The target was NAD(P)-dependent oxidoreductase from Actinomycetes, possibly one domain of it, and the binder was a nanobody. Both are numbered sequentially along the chain.

Target sequence: MRVFVAGGSGAVGRRLVPQLVARGHQVTATTTDPAKVALLEGLGATAVVMDGLDAAQVGEAVAAAESDAVVHQMTSIGAIDMKHLDRAFAQTNRLRTEGLDHLLAAVRASGVPHVVAQS
Starting nanobody, the first reference: QVQLQESGGGLVMTGGSLRLSCAVSGRISDVIAIAWFRQAPGKEREFVSGMLWNADYTYSADSVKDRFTISRDKTKNTVYLQMNSLKPEDTAVYYCAAAKWYDSRRAARVDFYNYWGQGTQVTVSS

Here is the predicted structure of the unmutated complex.
């Protein structure tokens, strides 16, 4: 299958992406951090650097991937900065609500048949 | 708004070298990827080399990857294209382009880039 992993450079995505690739899936994985592009490609994925809060970028990325399934793993709590804990959780809450809405809108617009969201 | 201004083009002999510059100004925080394209007379604009503004990650067309090197100096907000071992087929107008995001499947496409410079002419003579 063609699988789109939104938020693929996080702790869960780094385990999920190589498992999907090992099973013969074509994986597109997203990150907000340009420094993670080489990591995602090393796991066997096509890399996308995008802002999950930018509805246009999300829509274009999902459309271009032509995916059979979309997996939502977008968070900003990768490496926790204890000095800024409130900010880290606020960003994760925005990605879980606004980012999911943009992702679901992109899924509907592109006709993706399967969606898996992290709760 | 991001503005791009190329410079450094000119006439050079086959086998020679030339370095192009692209000055970046305006809302530089919007720039995620930046790339060089070129257009020879009568041909479509084609991808040459690109990089991520905030990472040490570059990508280049196979035809130039052994001869051309993209780099940037963030203190000068400038991107460079070092062109070595130049050939007559490298003759073109060279354009700098920038994008607000990156998708490795589409980063070599003209329609992926949001901002463009005016171009600088490179002519390689025999």
């Amino acid at each position: 299958m063609r699988v789109f992993v939104a938020g693929g450079s996080g702790a869960v995505g780094r385990r999920l992406v190589p498992q999907l690739v090992a099973r013969g899936h074509q994986v597109t994985a997203t990150t907000t951090d340009p420094a993670k592009v080489a990591l995602l490609e090393g796991l066997g994925a096509t890399a996308v650097v995008m802002d999950g809060l930018d509805a246009a970028q999300v829509g274009e990325a999902v459309a271009a991937a032509e995916s059979d399934a979309v997996v939502h793993q977008m968070t900003s709590i990768g490496a926790i900065d204890m000095k800024h804990l409130d900010r880290a959780f606020a960003q994760t809450n925005r990605l879980r609500t606004e980012g999911l809405d943009h992702l679901l809108a992109a899924v509907r617009a592109s006709g993706v048949p399967h969606v898996v969201a992290q709760s | 708004q991001v503005q791009l201004q190329e410079s450094g083009g000119g006439l050079v002999m086959t086998g020679g070298s030339l370095r192009l510059s692209c000055a970046v100004s305006g809302r530089i925080s919007d720039v995620i990827a930046i790339a060089w394209f070129r257009q020879a007379p009568g041909k479509e604009r084609e991808f040459v080399s690109g990089m991520l503004w905030n990472a040490d990650y570059t990508y280049s067309a196979d035809s130039v990857k052994d001869r051309f090197t993209i780099s940037r100096d963030k203190t000068k907000n400038t991107v460079y294209l070092q062109m070595n071992s130049l050939k007559p087929e490298d003759t073109a107008v060279y354009y700098c382009a920038a994008a607000k995001w990156y998708d490795s499947r589409r980063a070599a496409r003209v329609d992926f880039y949001n901002y463009w410079g005016q171009g600088t002419q490179v002519t390689v003579s025999s």

Everything said here about structure and binding came from a prediction model scoring its own modelled interfaces, and nothing was measured at the bench.

The first design carried two replacements in CDR3, R105A and A108S. The modelled interface deteriorated, and the reference stayed as it was. In the reference, the binder's R105 lay against the target's T46, on a strand, and A65, on a helix. Alanine kept only a faint touch on T46. Position 108 had no lasting contact with the target before or after, so the shortened side chain at 105 is the likelier cause, though the two were not separated.

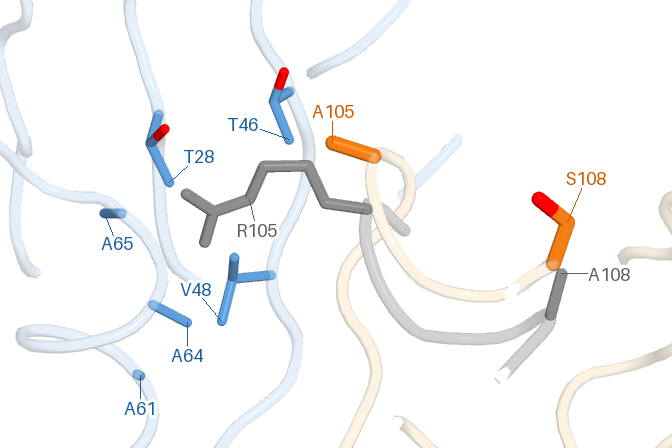
Close-up of R105A and A108S, with the old side chains in gray, the new ones in orange and target residues including T46, A64 and A65 in blue. Dashes in these pictures mark polar contacts in a single prediction; the text follows the consensus of the predictions, so the two can differ.

The next design paired Y57R, in CDR2, with R105V, in CDR3. It ranked worse, and the reference was kept. The binder's Y57 had rested on the target's V37 and E41, with a hydrogen bond to E41. Arginine still covered V37 and formed a salt bridge with E41, so that side looked well served. V105 held T46 but lost A65, probably because valine is too short to span both, although the pairing leaves the blame unproven.

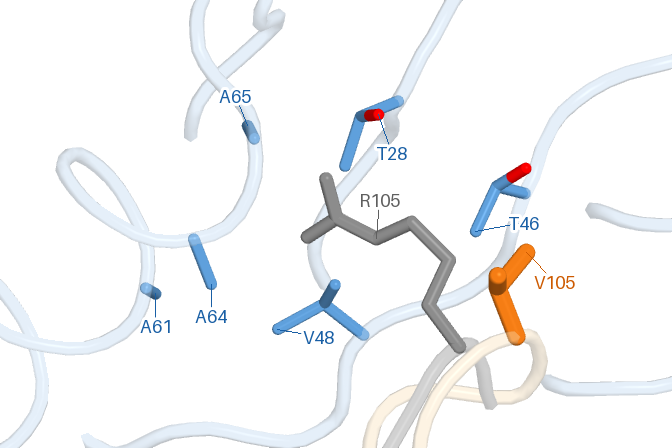
Close-up of R105V, with target residues T46, A64 and A65 among those drawn.

Then came a single replacement in CDR3, Y102I. The modelled interaction became much weaker, and the reference did not move. Y102 had sat on the target's V37 and V49, and its backbone was hydrogen-bonded to the backbone of V49. Isoleucine kept the backbone bond and the contact with V49 but lost V37, while K100 elsewhere in the loop lost its backbone hydrogen bond to Q57. Isoleucine is greasy enough for valines, so the missing piece may be the breadth of the aromatic ring.

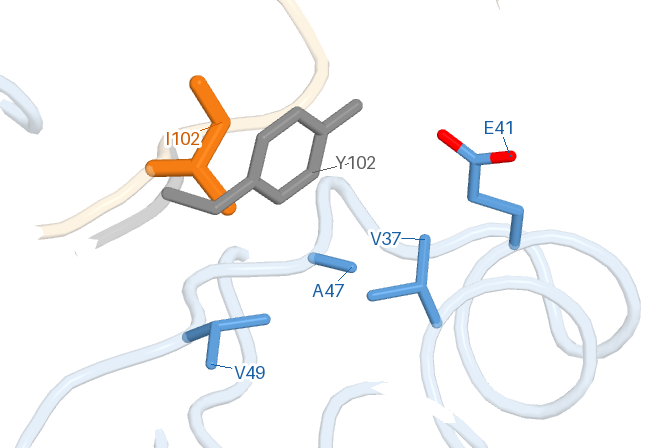
Close-up of Y102I, with target residues V37, E41, A47 and V49.

The following design joined N54D, in CDR2, with S104P, in CDR3. It ranked better and became the new reference. D54 settled against the target's P34, which N54 had only grazed. S104 had made two hydrogen bonds to A47, one through its backbone and one through its side chain; P104 gave these up and lay against T46 and A47 instead. The binder's R106 also gained a salt bridge with E60. These gains apparently outweighed the loss of K100's bond to Q57 and of Y102's contact with V37. Proline's nonpolar ring may suit this strand, but the two replacements were made together and share the credit.

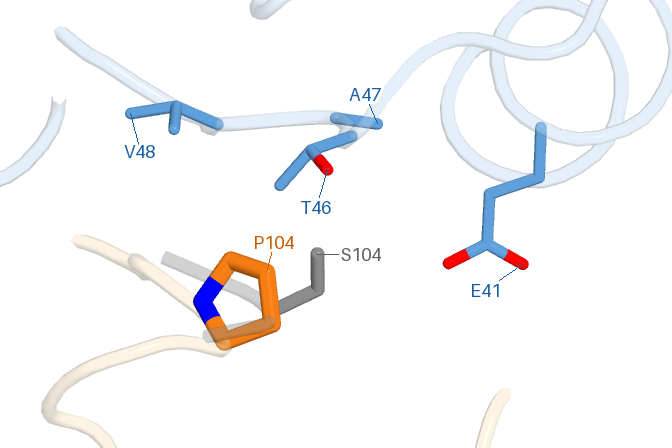
Close-up of S104P, with target residues E41, T46, A47 and V48.

Y57R was now made alone on the new reference. The modelled interface held level, neither clearly better nor worse, and the replacement was not carried forward. Tyrosine's contacts with V37 and E41, including the hydrogen bond, gave way to a salt bridge between R57 and E41. Nearby, the binder's L52 lost its contact with P34. A plausible reading is that the new charge pairing paid for the lost nonpolar contact.

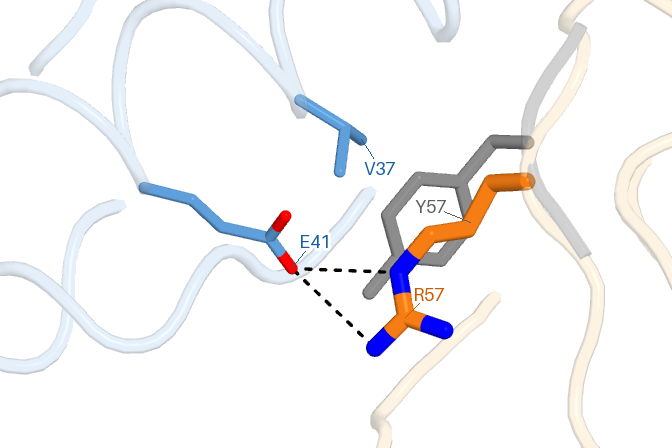
Close-up of Y57R, with target residues V37 and E41.

Two CDR3 replacements followed together, D103E and R105F. The design ranked far worse, and the reference stood. By now R105 was making hydrogen bonds to T28 and to the backbone of A61, as well as resting on A64 and A65; D103 lay on V48. The model could not place the variant reliably, so its new contacts cannot be read. Phenylalanine is bulky but cannot replace arginine's charge or hydrogen bonds, which may have contributed; the share due to D103E is unknown.

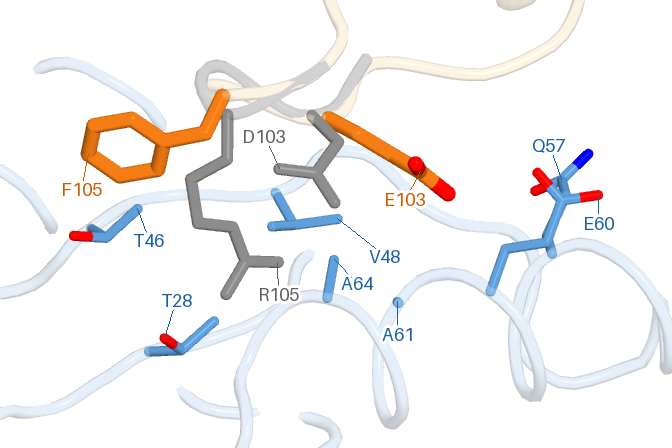
Close-up of R105F and D103E laid onto the earlier design's pose, with target residues including T28, V48 and A61.

Next, I32Y in CDR1 was combined with R106Y in CDR3. The modelled interface deteriorated sharply, and neither replacement was kept. I32 had covered V49, while R106 had lain along E60 and A64 and held a salt bridge with E60. No dependable placement emerged for the pair. Tyrosine carries no positive charge to answer E60, a likely part of the problem, but the effect of I32Y cannot be separated from it.

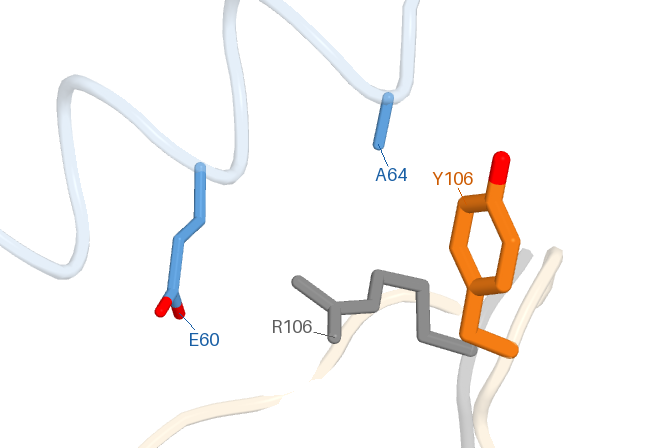
Close-up of R106Y, with target residues E60 and A64.

In CDR2, D54N was then tried with A55R. The modelled interaction got weaker, and the reference remained. D54 and A55 had both rested on P34. N54 lost any lasting hold on the target, R55 touched P34 and A35, and L52 let go of P34. The long, charged arginine gained a neighbor but probably crowded a place that alanine had filled neatly.

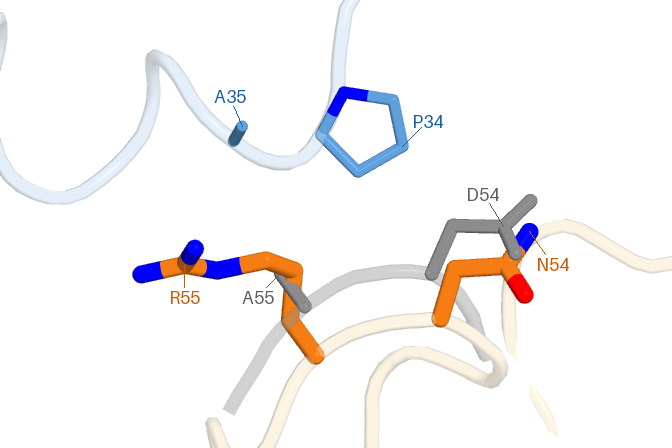
Close-up of A55R and D54N, with target residues P34 and A35.

K100N, in CDR3, came next by itself. It ranked far worse, and the reference was unchanged. In the reference K100 did no more than brush Q57, and the variant had no trustworthy placement. So small a contact does not explain so large a drop, and the cause stays open.

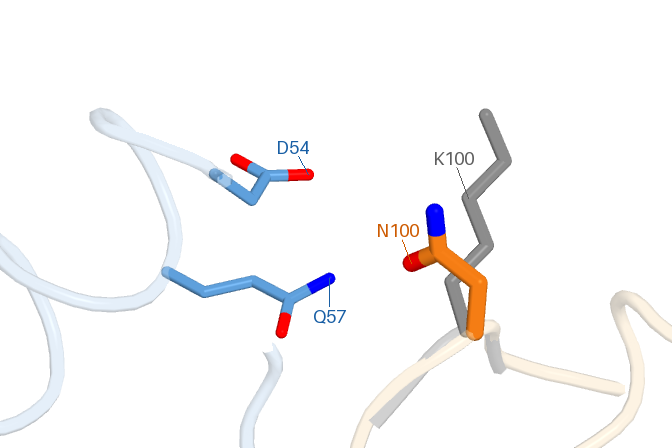
Close-up of K100N laid onto the earlier design's pose, with the binder's D54 and the target's Q57.

Two neighboring CDR2 positions changed in the following design, L52P and A55L. The modelled interface became far worse, and the reference stayed put. L52 had covered P34 and V37, and A55 had sat on P34. The new arrangement could not be modelled with confidence. Proline is smaller and more rigid than leucine, so it may have lost the cover over V37, but the bulkier residue at 55 may matter as much.

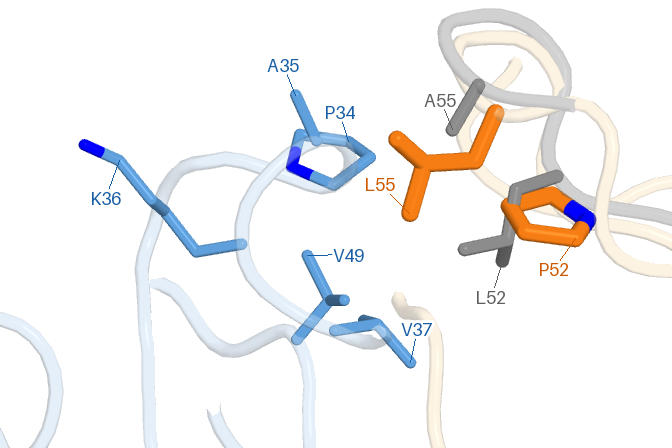
Close-up of A55L and L52P laid onto the earlier design's pose, with target residues including P34, V37 and V49.

A55Y tested the second of those positions alone. It ranked far worse, so alanine remained in the reference. Tyrosine actually touched more of the target, reaching P34, A35 and A38, while D54 lost its place on P34. More contact did not mean a better predicted interface here; the likely fault is size, with the large ring disturbing a tightly fitted loop.

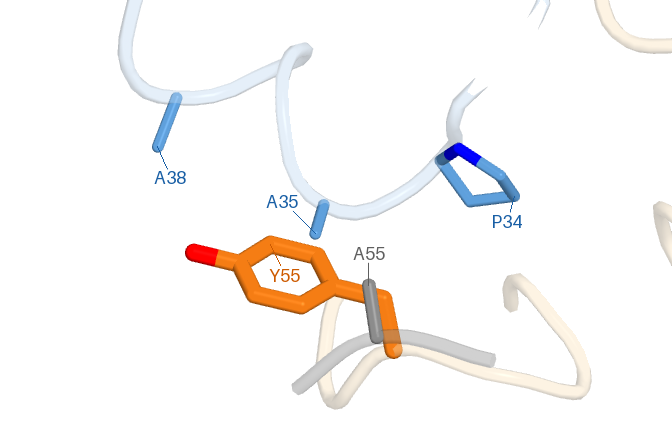
Close-up of A55Y, with target residues P34, A35 and A38.

D103N, in CDR3, was also made alone. The modelled interface improved, and this design became the reference. Both the old and the new residue lay on V48, and the binder's neighboring W101 additionally reached M50. Asparagine is close to aspartate in size but has no charge, which probably sits more easily beside a nonpolar valine.

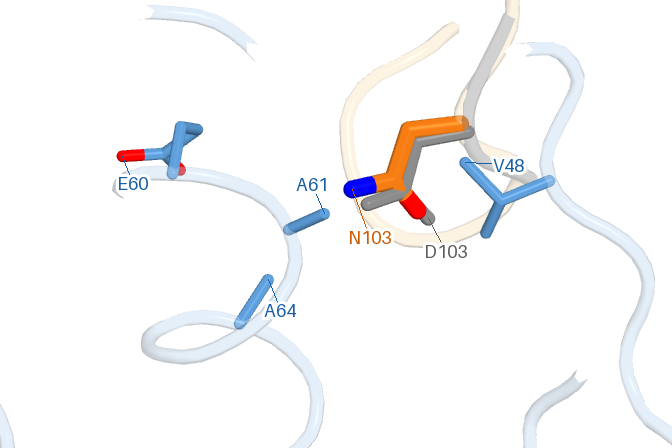
Close-up of D103N, with target residues V48, E60, A61 and A64.

Back in CDR2, L52F was paired with Y57S. The design ranked far worse, and the reference was retained. L52 had covered P34 and V37; Y57 had touched V37 and E41 and hydrogen-bonded to E41. The model gave no reliable position for either newcomer. Serine is probably too small to fill tyrosine's place, while phenylalanine's own effect cannot be told from this pair.

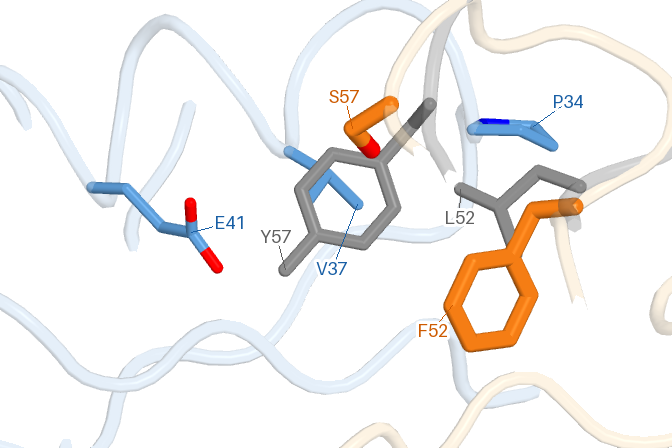
Close-up of Y57S and L52F laid onto the earlier design's pose, with target residues P34, V37 and E41.

Y57R returned, this time with R105D in CDR3. The modelled interaction weakened, and the reference held. R57 kept V37 and E41 and made its salt bridge with E41, though L52 again lost P34. R105 had hydrogen-bonded to T28 and rested on T46, A64 and A65; D105 kept no lasting contact. Since Y57R alone had been neutral on an earlier reference, the short, negatively charged aspartate is the likelier weakness.

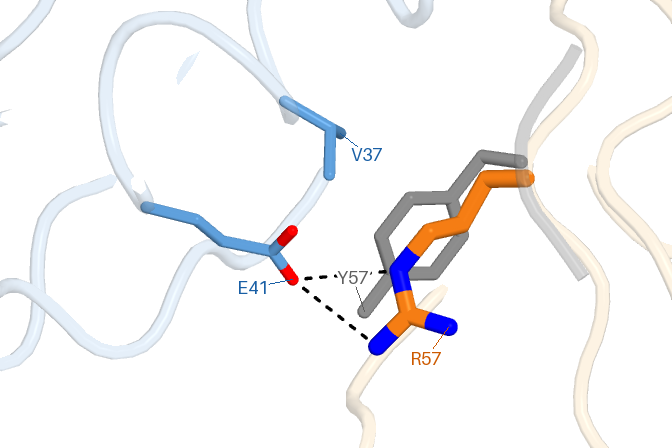
Close-up of Y57R, with target residues V37 and E41.

D54N was then made alone. The modelled interface stayed about the same, and aspartate was kept. D54 had rested on P34; N54 only skimmed P34 and A35. The charge at 54 therefore seems to matter little in this setting.

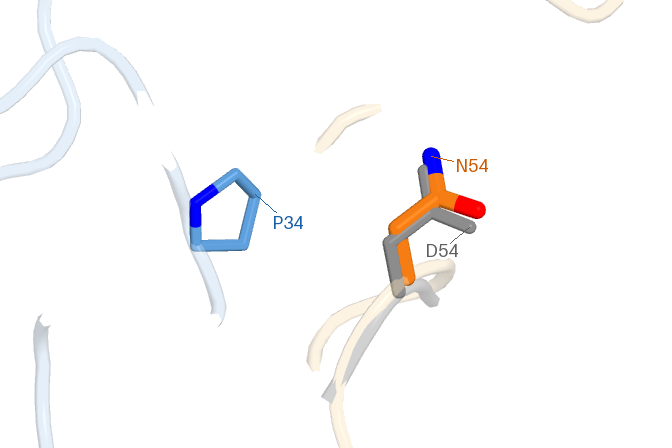
Close-up of D54N, with target residue P34.

The overall best was the reference carrying N54D, S104P and D103N, which ranked far better than the starting nanobody.

Best design: QVQLQESGGGLVMTGGSLRLSCAVSGRISDVIAIAWFRQAPGKEREFVSGMLWDADYTYSADSVKDRFTISRDKTKNTVYLQMNSLKPEDTAVYYCAAAKWYNPRRAARVDFYNYWGQGTQVTVSS

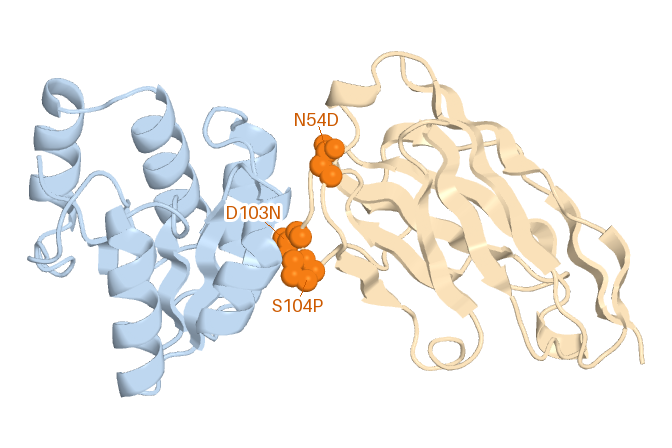
The whole final complex, with the target in pale blue, the binder in pale orange and the side chains that differ from the start as orange spheres.

What do the predictions favor against this target? Its surface is mostly small and nonpolar, with a few charged residues at the edges, and the binder should match both. Around P34 and V37, they favor leucine at 52 and a small alanine at 55. Tyrosine at 55 failed alone, and the arginine and leucine variants, though paired with other edits, agree. At 57, tyrosine or arginine can serve E41, while serine fared badly in its one pairing.

In CDR3, tyrosine at 102 suits V49 better than isoleucine, and uncharged asparagine at 103 suits V48 better than aspartate. Proline at 104 is promising beside T46 and A47, though it was never tested without N54D. Arginine at 105 looks valuable: alanine, valine, phenylalanine and aspartate all did worse, if always in company. Arginine at 106 offers E60 an opposite charge, and its one replacement, also paired, did badly. Lysine at 100 is best left alone, for reasons the contacts do not reveal. W101 touches much of the surface, from V48 and M50 to Q57, E60 and A61, but was never varied, so its importance is only presumed.

The things to avoid are bulk at 55, loss of arginine at 105, and the assumption that more contacts must mean a better predicted interface.